The target is the phage tail assembly chaperone (TAC) from Amphritea atlantica, possibly a single domain of it.

Target sequence: MPLFDPKKTRLGKPVKKSFMGADVYILTGLNALQGIRFHEELAALDDKAEDFKVRYDAAVVKHRVVNAKGEPLYSDTVDELAKNHDSKLISQLCTVVLSAMDAPHQVGDAVKN

Starting minibinder: MISAYAAFLASSGDEEARKRLLKLMRAGMRYLHGRFPDAPIEYLLEAVFKNFGIDPEENRDLYEELRREFEEDLRRQ

Predicted complex (target, then binder):
């Protein structure tokens, strides 16, 4: 009977992606503290608000996009990202995150027959 | 790679913790449905479970409850 390998519980490395001609790194898995902070951020969103999608995009980017050292790329709050950053660009970066996580990408996708 | 918080809530047996998790996951379903309106609901469910780090095969009761609640949400629209 084999012993359990403790390395099996380690998080994988951030996934390197390209965005606007630069490298970004995506956390496809979160450690416990990161997960709590992300889920608390999502719980604070009003899913009936007109800006729900914009703020959800911002939350995903804030909590999952890191630099090469694994540090958050954005120090902004979700409110600041929603107010002070180009929402189309944040949405596009969020799409990069979701793609790295193998989320469905059927909107505007013509490759699926 | 599983979020420890989400996995804990899913397995805790605490009814209030489970309700909070369901509310969060329903909001995620609404978000993904808005982003991918043509995607089958099953694809959205798989994506939400992955986003929260929860294995849907190990959590079939949660999966079916989320599906049922989201289908109700769509009917109310």
């Amino acid at each position: 009977m084999p012993l359990f390998d403790p390395k099996k519980t380690r998080l994988g490395k951030p996934v390197k992606k390209s965005f606007m001609g630069a490298d970004v790194y995506i956390l496809t898995g979160l450690n416990a503290l990161q997960g709590i902070r992300f889920h608390e951020e999502l719980a604070a969103l009003d899913d009936k608000a007109e800006d729900f999608k914009v703020r959800y995009d911002a939350a995903v980017v804030k909590h999952r996009v890191v630099n090469a050292k694994g540090e958050p790329l954005y120090s902004d709050t979700v409110d600041e990202l929603a107010k002070n950053h180009d929402s189309k660009l944040i949405s596009q970066l969020c799409t990069v995150v979701l793609s790295a996580m193998d989320a469905p990408h059927q909107v505007g996708d013509a490759v699926k027959n | 790679m599983i979020s420890a918080y989400a996995a804990f809530l899913a397995s805790s047996g605490d009814e209030e913790a489970r309700k909070r998790l369901l509310k969060l996951m329903r909001a995620g379903m609404r978000y993904l449905h808005g982003r991918f309106p043509d995607a089958p609901i099953e694809y959205l469910l798989e994506a939400v479970f992955k986003n929260f780090g929860i294995d849907p095969e190990e959590n079939r009761d949660l999966y079916e409850e989320l599906r049922r609640e989201f289908e109700e949400d769509l009917r109310r629209q």

All structures and binding effects described here were computed, not measured.

## Step 1: Positions 31 and 35

Binder Tyr31 was changed to Arg and Arg35 to Asp. Tyr31 had lain against target Phe52, Lys53 and Tyr56 and hydrogen-bonded to Asp57, while Arg35 had salt-bridged to Asp57 and hydrogen-bonded to Ser91 and Thr95. The variant was predicted to bind far worse, and could not be placed reliably. Losing the ring and putting an acid near Asp57 probably both hurt.

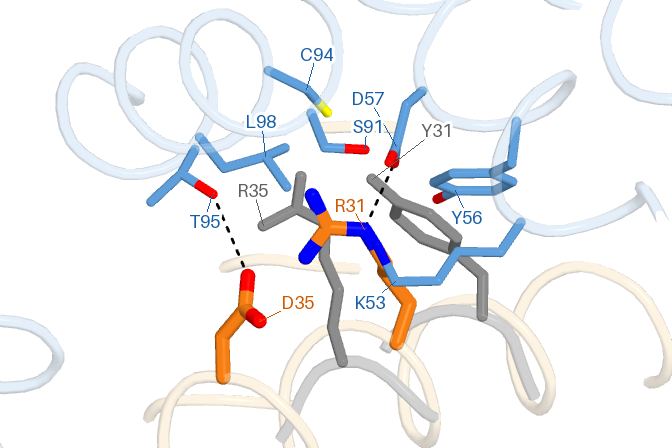
Tyr31 to Arg and Arg35 to Asp, with old side chains gray, new ones orange and target residues, including Tyr56, Asp57 and Ser91, blue. These views use one predicted model apiece and draw its polar contacts as dashes; the text counts only contacts that most of the models share.

## Step 2: Positions 3 and 50

Binder Ser3, which grazed target His39, went to Thr, and Lys50, which contacted target Met101, went to Arg. The pair was predicted to be harmless but no better, and was dropped. Thr3 gained a hydrogen bond to His39 while Arg50 lost one to the Met101 backbone, perhaps an even trade.

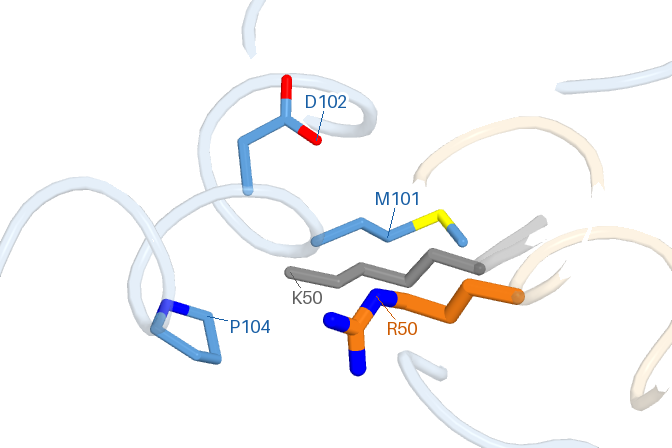
Lys50 to Arg beside target Met101, Asp102 and Pro104.

## Step 3: Positions 31 and 37

Tyr31 to Leu replaced the ring beside target Tyr56, and Pro37 to Ile altered a binder loop outside the interface. Predicted binding was far worse, with no dependable pose. Leucine cannot reproduce tyrosine's hydrogen bond, though losing proline may also have loosened the loop.

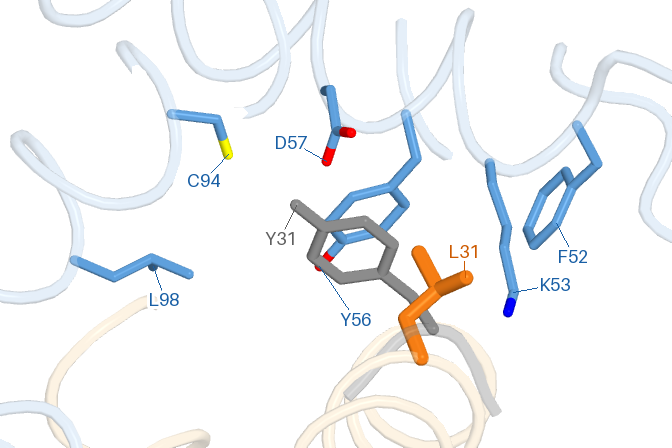
Tyr31 to Leu near target Phe52, Tyr56 and Asp57.

## Step 4: Positions 2 and 36

Binder Ile2, which brushed target Leu30, became Gly, and Phe36, which lay on target Leu98, Pro104 and His105, became Asn. This design was predicted to bind better and became the parent. Gly2 made a backbone hydrogen bond with Leu30, possibly allowed by glycine's flexibility. Asn36 held no lasting contact, but binder Tyr31 now reached Leu98. Either substitution could explain the gain.

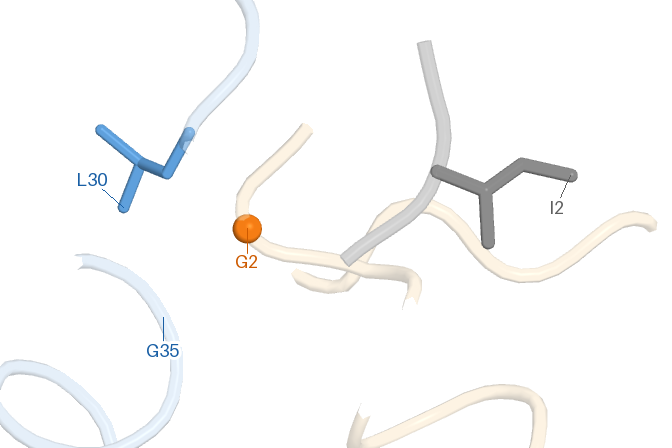
Ile2 to Gly near target Leu30 and Gly35, with the old binder overlaid on the new pose.

## Step 5: Positions 5 and 47

Tyr5 to Ser removed a ring from target Ile36, and Ala47 to Ile enlarged a residue skimming target Asp102. Together they were predicted to be helpful, and both were kept. The binder shifted, gaining hydrogen bonds from its Lys50 to target Met101 and from its Asn51 backbone to target His39. Neither new side chain made much contact, so the benefit may have come from that repositioning.

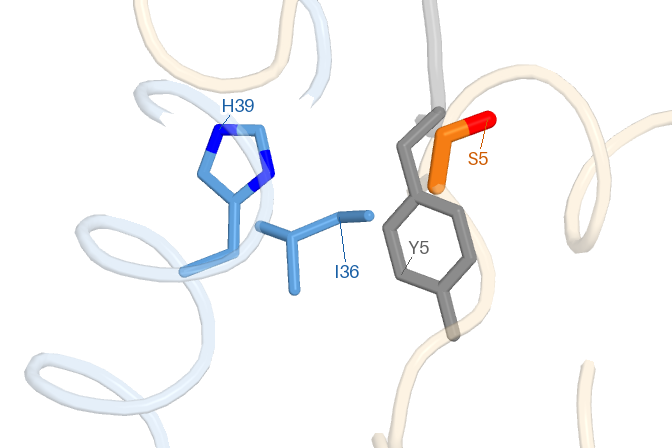
Tyr5 to Ser beside target Ile36 and His39.

## Step 6: Positions 24 and 51

Binder Leu24, resting on target Leu42 and Ala43, went to Phe. Asn51, whose backbone hydrogen-bonded to target His39 and Arg64, went to Leu. The result was predicted to bind better and took over as parent. Phe24 touched only Ala43, while Leu51 kept the backbone bonds and nestled against target Phe38, Leu98 and Met101. That nonpolar patch plausibly suits leucine better than an amide.

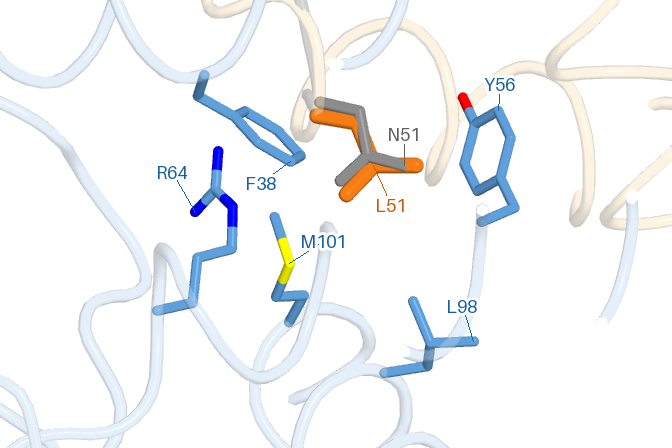
Asn51 to Leu among target Phe38, Arg64, Leu98 and Met101.

## Step 7: Positions 3 and 27

Binder Ser3, just reaching target Ile36, became Asp, and Ala27, against target Asp47, became Ile. Predicted binding hardly moved, so the parent stayed. Ile27 added contact with target Phe52, but Asp3 sat near the like-charged target Glu40. The effects may have cancelled or both been small.

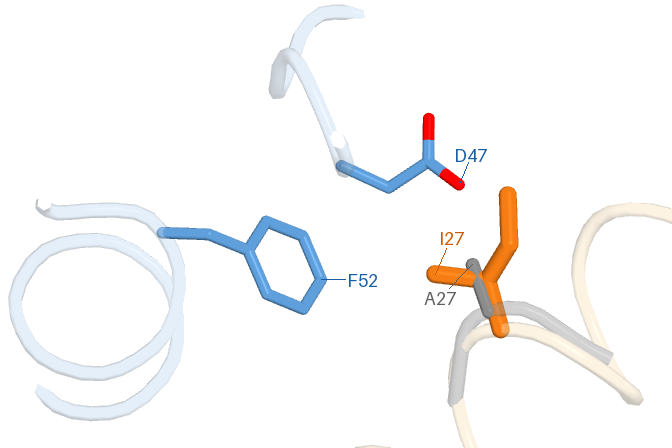
Ala27 to Ile beside target Asp47 and Phe52.

## Step 8: Positions 5 and 24

Ser5 to Tyr and Phe24 to Leu reversed earlier substitutions beside target Ile36 and Ala43, respectively. This was predicted to be harmless, without displacing the parent. Tyr5 made only glancing contacts and Leu24 still met Ala43. By inference, Ile47 and Leu51 had mattered more in steps 5 and 6.

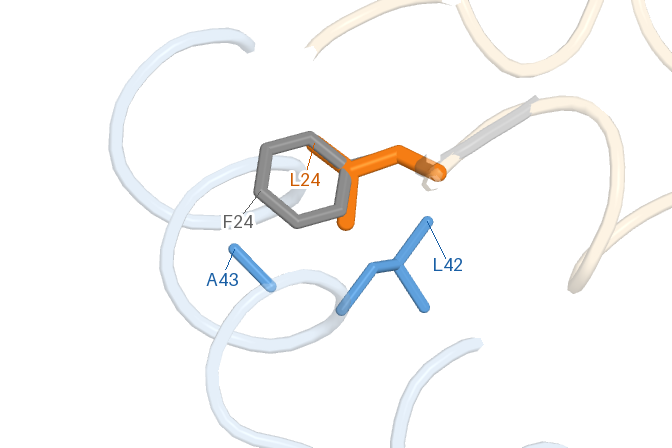
Phe24 to Leu near target Leu42 and Ala43.

## Step 9: Positions 27 and 51

Ala27 to Ile, beside target Asp47, was paired with Leu51 to Asn at the nonpolar patch. The combination was predicted to be very harmful. The pose moved, and although Ile27 reached target Phe52 and Tyr56, Asn51 had no persistent contact. Since Ile27 had been tolerated in step 7, losing leucine was the likely cause.

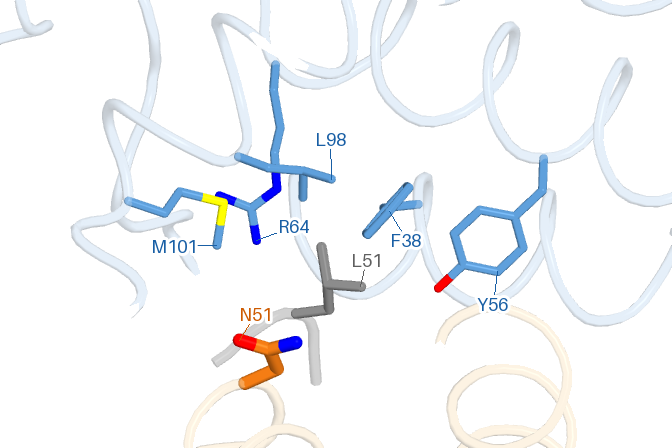
Leu51 to Asn facing target Phe38, Leu98 and Met101.

## Step 10: Positions 8 and 27

Binder Phe8, which had no stable target contact, went to Gly, and Ala27, on target Asp47, again went to Ile. The variant was predicted to bind about as well and was not kept. Gly8 stayed off the target and Ile27 again added target Phe52, apparently to little benefit.

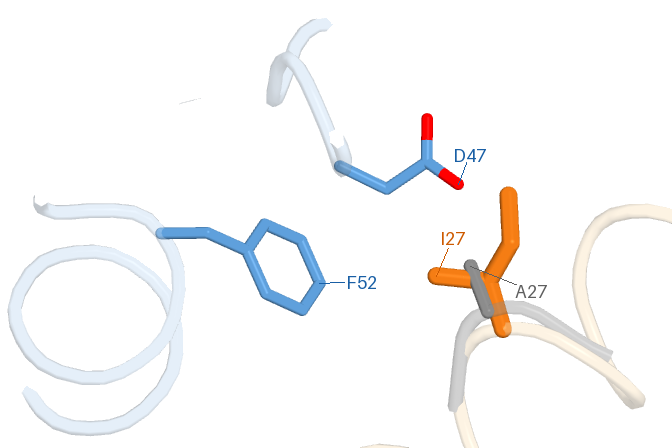
Ala27 to Ile with target Asp47 and Phe52.

## Step 11: Positions 47 and 51

Ile47 to Val shortened a side chain touching target Asp102, and Leu51 to Arg replaced the one on the nonpolar patch. Binding was predicted to be much worse. In a shifted pose, Val47 lost contact and Arg51 left the patch to salt-bridge with Asp102. The ion pair seemingly could not repay the lost hydrophobic packing.

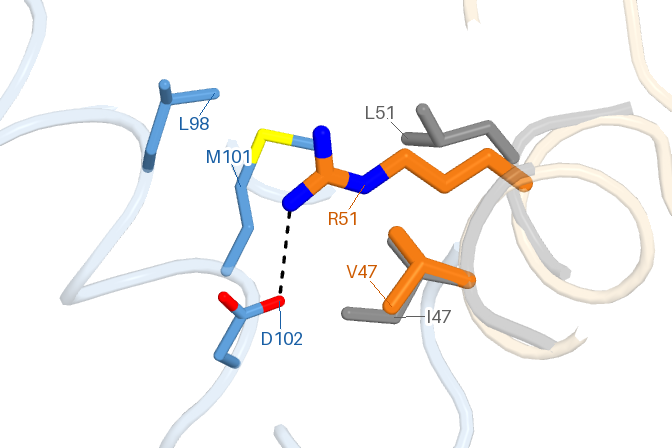
Leu51 to Arg and Ile47 to Val near target Leu98, Met101 and Asp102, with the old binder overlaid on the new pose.

## Step 12: Positions 6 and 27

Binder Ala6, on target His39, became Ser, and Ala27, on target Asp47, became Asn. The pair was predicted to be neutral, leaving the parent unchanged. Asn27 still touched Asp47, and Ser6 hydrogen-bonded to His39, perhaps gaining little over bonding to water.

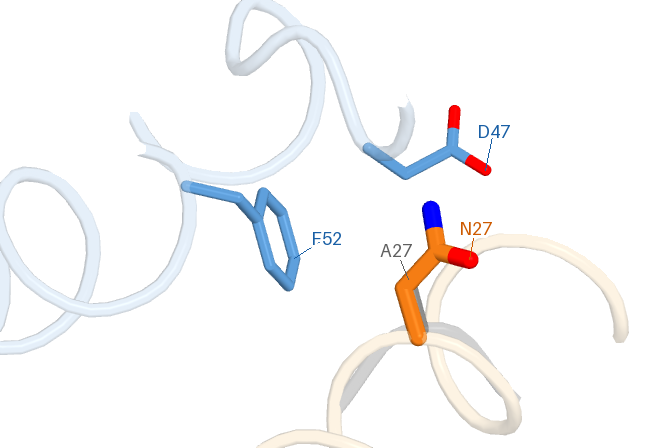
Ala27 to Asn beside target Asp47 and Phe52.

## Step 13: Positions 1 and 31

Binder Met1, now off the interface, went to Leu, and Tyr31, seated against target Phe52, Lys53, Tyr56 and Asp57, went to Arg. This was predicted to bind far worse. Leu1 stayed uninvolved. Arg31 salt-bridged to Asp57 in an altered pose but lost Phe52 and Tyr56, suggesting that complementary charge cannot replace the ring's packing.

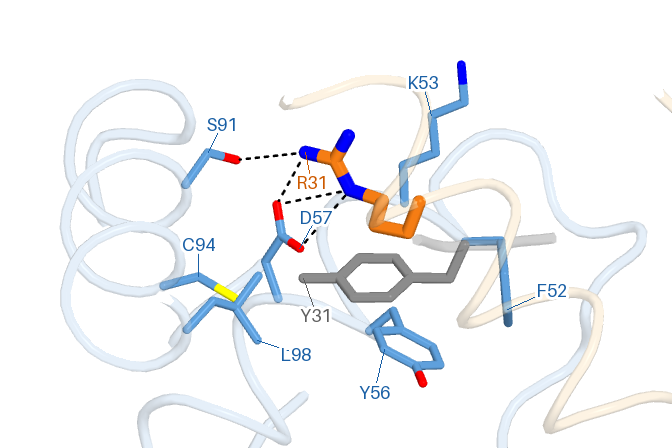
Tyr31 to Arg among target Phe52, Lys53, Tyr56, Asp57 and Ser91.

## Step 14: Positions 5 and 52

Binder Ser5, grazing target Ile36, became Asp, and the binder's own Phe52, lying on target His39 and Leu42, became Asn. The substitutions were predicted to be harmful. Asp5 held no contact and Asn52 scarcely reached His39. Lost aromatic packing seems the likelier cause, though the added charge was not tested alone.

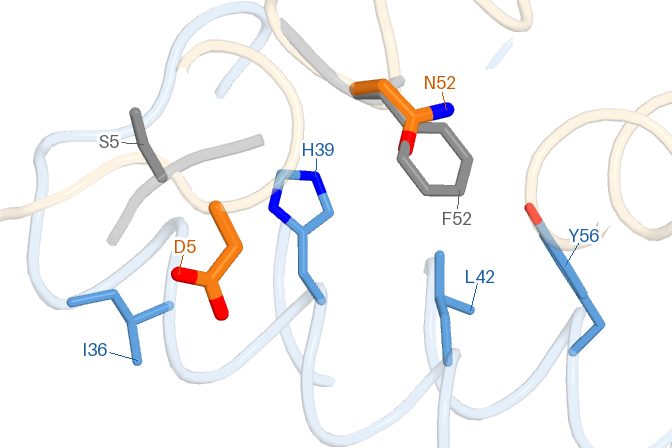
Phe52 to Asn and Ser5 to Asp near target Ile36, His39 and Leu42.

## Step 15: Positions 31 and 32

Tyr31 to Val took the ring from its site by target Tyr56, and Leu32 to Arg changed a residue touching target Leu98. Predicted binding fell sharply. The binder moved, with Arg32 still on Leu98 but Val31 only brushing target Asp57. Valine was probably too short, and charge beside Leu98 may have added a cost.

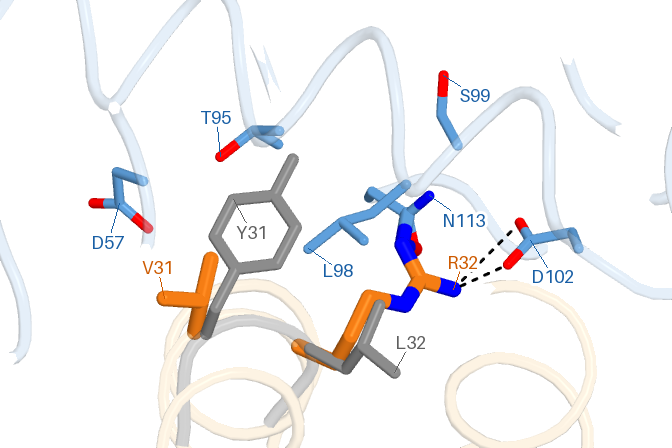
Tyr31 to Val and Leu32 to Arg near target Asp57 and Leu98, with the old binder overlaid on the new pose.

## Step 16: Positions 31 and 43

Binder Tyr31, hydrogen-bonded to target Asp57, went to Ser, and Tyr43, without a regular target partner, went to Phe. The design was predicted to bind much worse. In the changed pose, Phe43 met target Asp102 and Gln106. Ser31 still bonded to Asp57 but lost the packing, so a hydroxyl alone appears insufficient.

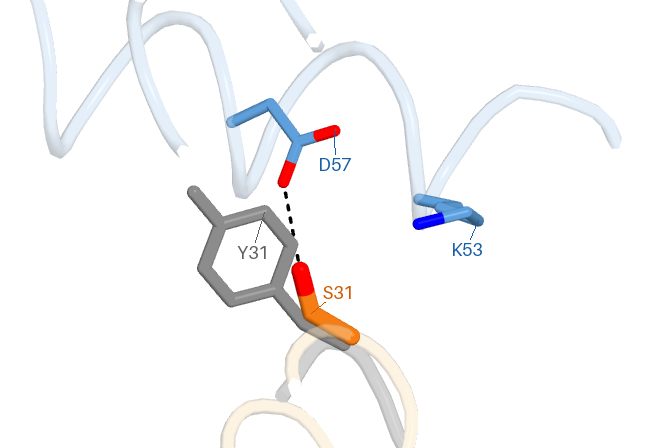
Tyr31 to Ser near target Lys53 and Asp57, with the old binder overlaid on the new pose.

## Step 17: Positions 30 and 40

Binder Arg30, salt-bridged to target Asp47, became Leu, and Pro40, a loop residue off the interface, became Val. The pair was predicted to be very harmful, and no trustworthy complex emerged. The missing salt bridge, a disturbed loop or both could be responsible.

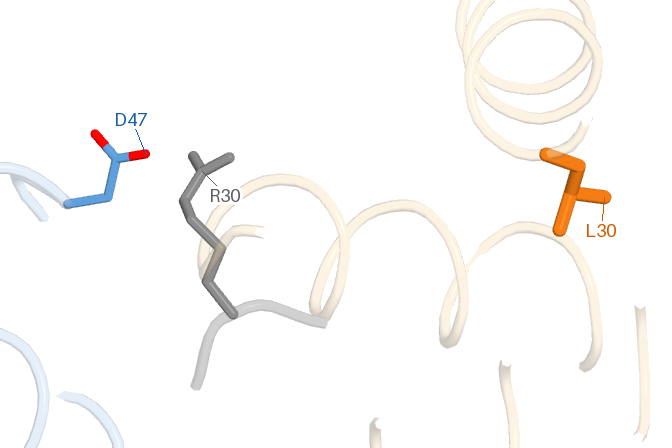
Arg30 to Leu beside target Asp47, with the variant overlaid on the parent's pose.

## Step 18: Positions 35 and 50

Arg35 to Ala trimmed the side chain linking target Asp57, Ser91 and Thr95, and Lys50 to Glu replaced one bonded to the target's Met101 backbone. The variant was predicted to bind far worse, and its placement was uncertain. Neither new side chain can donate those hydrogen bonds, and Glu50 might also repel target Asp102.

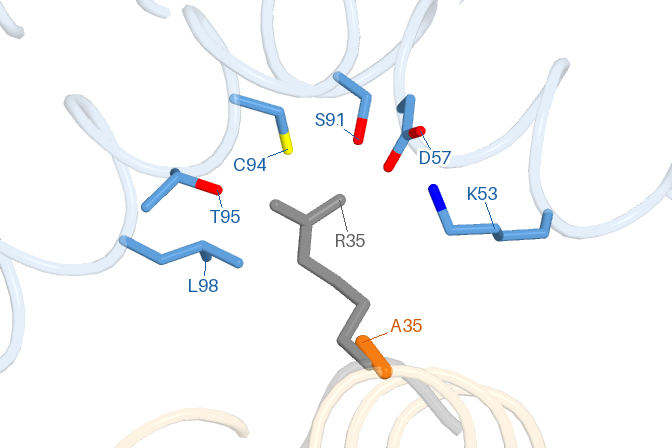
Arg35 to Ala near target Asp57, Ser91 and Thr95, with the variant overlaid on the parent's pose.

## Step 19: Positions 4 and 51

Binder Ala4, lightly touching target Ile36, went to Leu, and Leu51, on the nonpolar patch, went to Gln. Predicted binding was again far worse. Leu4 found no steady partner. Gln51 retained the backbone bonds and target Phe38 but lost Leu98 and Met101, which points to a need for nonpolar coverage of the whole patch.

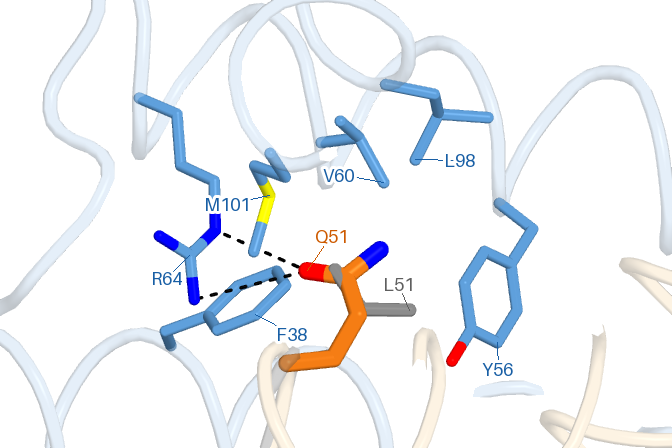
Leu51 to Gln among target Phe38, Arg64, Leu98 and Met101.

## What the predictions favor

The best design came from step 6 and was predicted to bind far better than the start. It carried Ile2 to Gly, Tyr5 to Ser, Leu24 to Phe, Phe36 to Asn, Ala47 to Ile and Asn51 to Leu.

Final sequence: MGSASAAFLASSGDEEARKRLLKFMRAGMRYLHGRNPDAPIEYLLEIVFKLFGIDPEENRDLYEELRREFEEDLRRQ

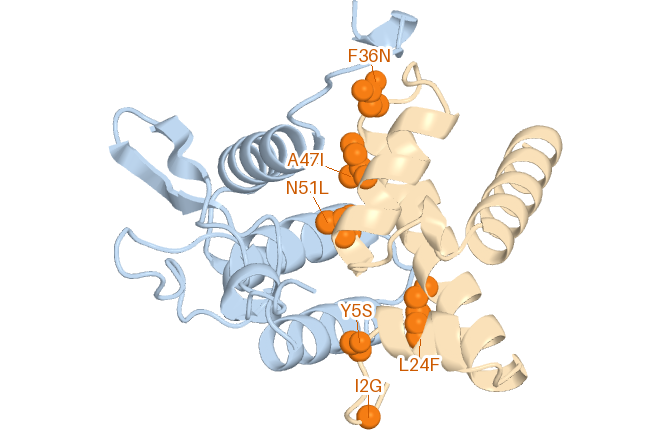
The final complex, with the target pale blue, the binder pale orange and side chains that differ from the start as orange spheres.

The predictions most clearly favor two binder anchors: tyrosine at 31, which packs against target Phe52, Lys53 and Tyr56 while bonding to Asp57, and leucine at 51, which covers target Phe38, Leu98 and Met101. Every variant that replaced either was predicted to bind far worse, although each carried a second substitution.

With less certainty, they favor binder Arg30 and Arg35 opposite target Asp47 and Asp57, a basic residue at binder position 50, and binder Phe52 against target His39 and Leu42. Binder positions 3, 5, 6, 24 and 27 appeared more forgiving. The things to avoid are shrinking the ring at 31, putting a polar or charged side chain at 51, and giving up either anchor's packing for a new salt bridge.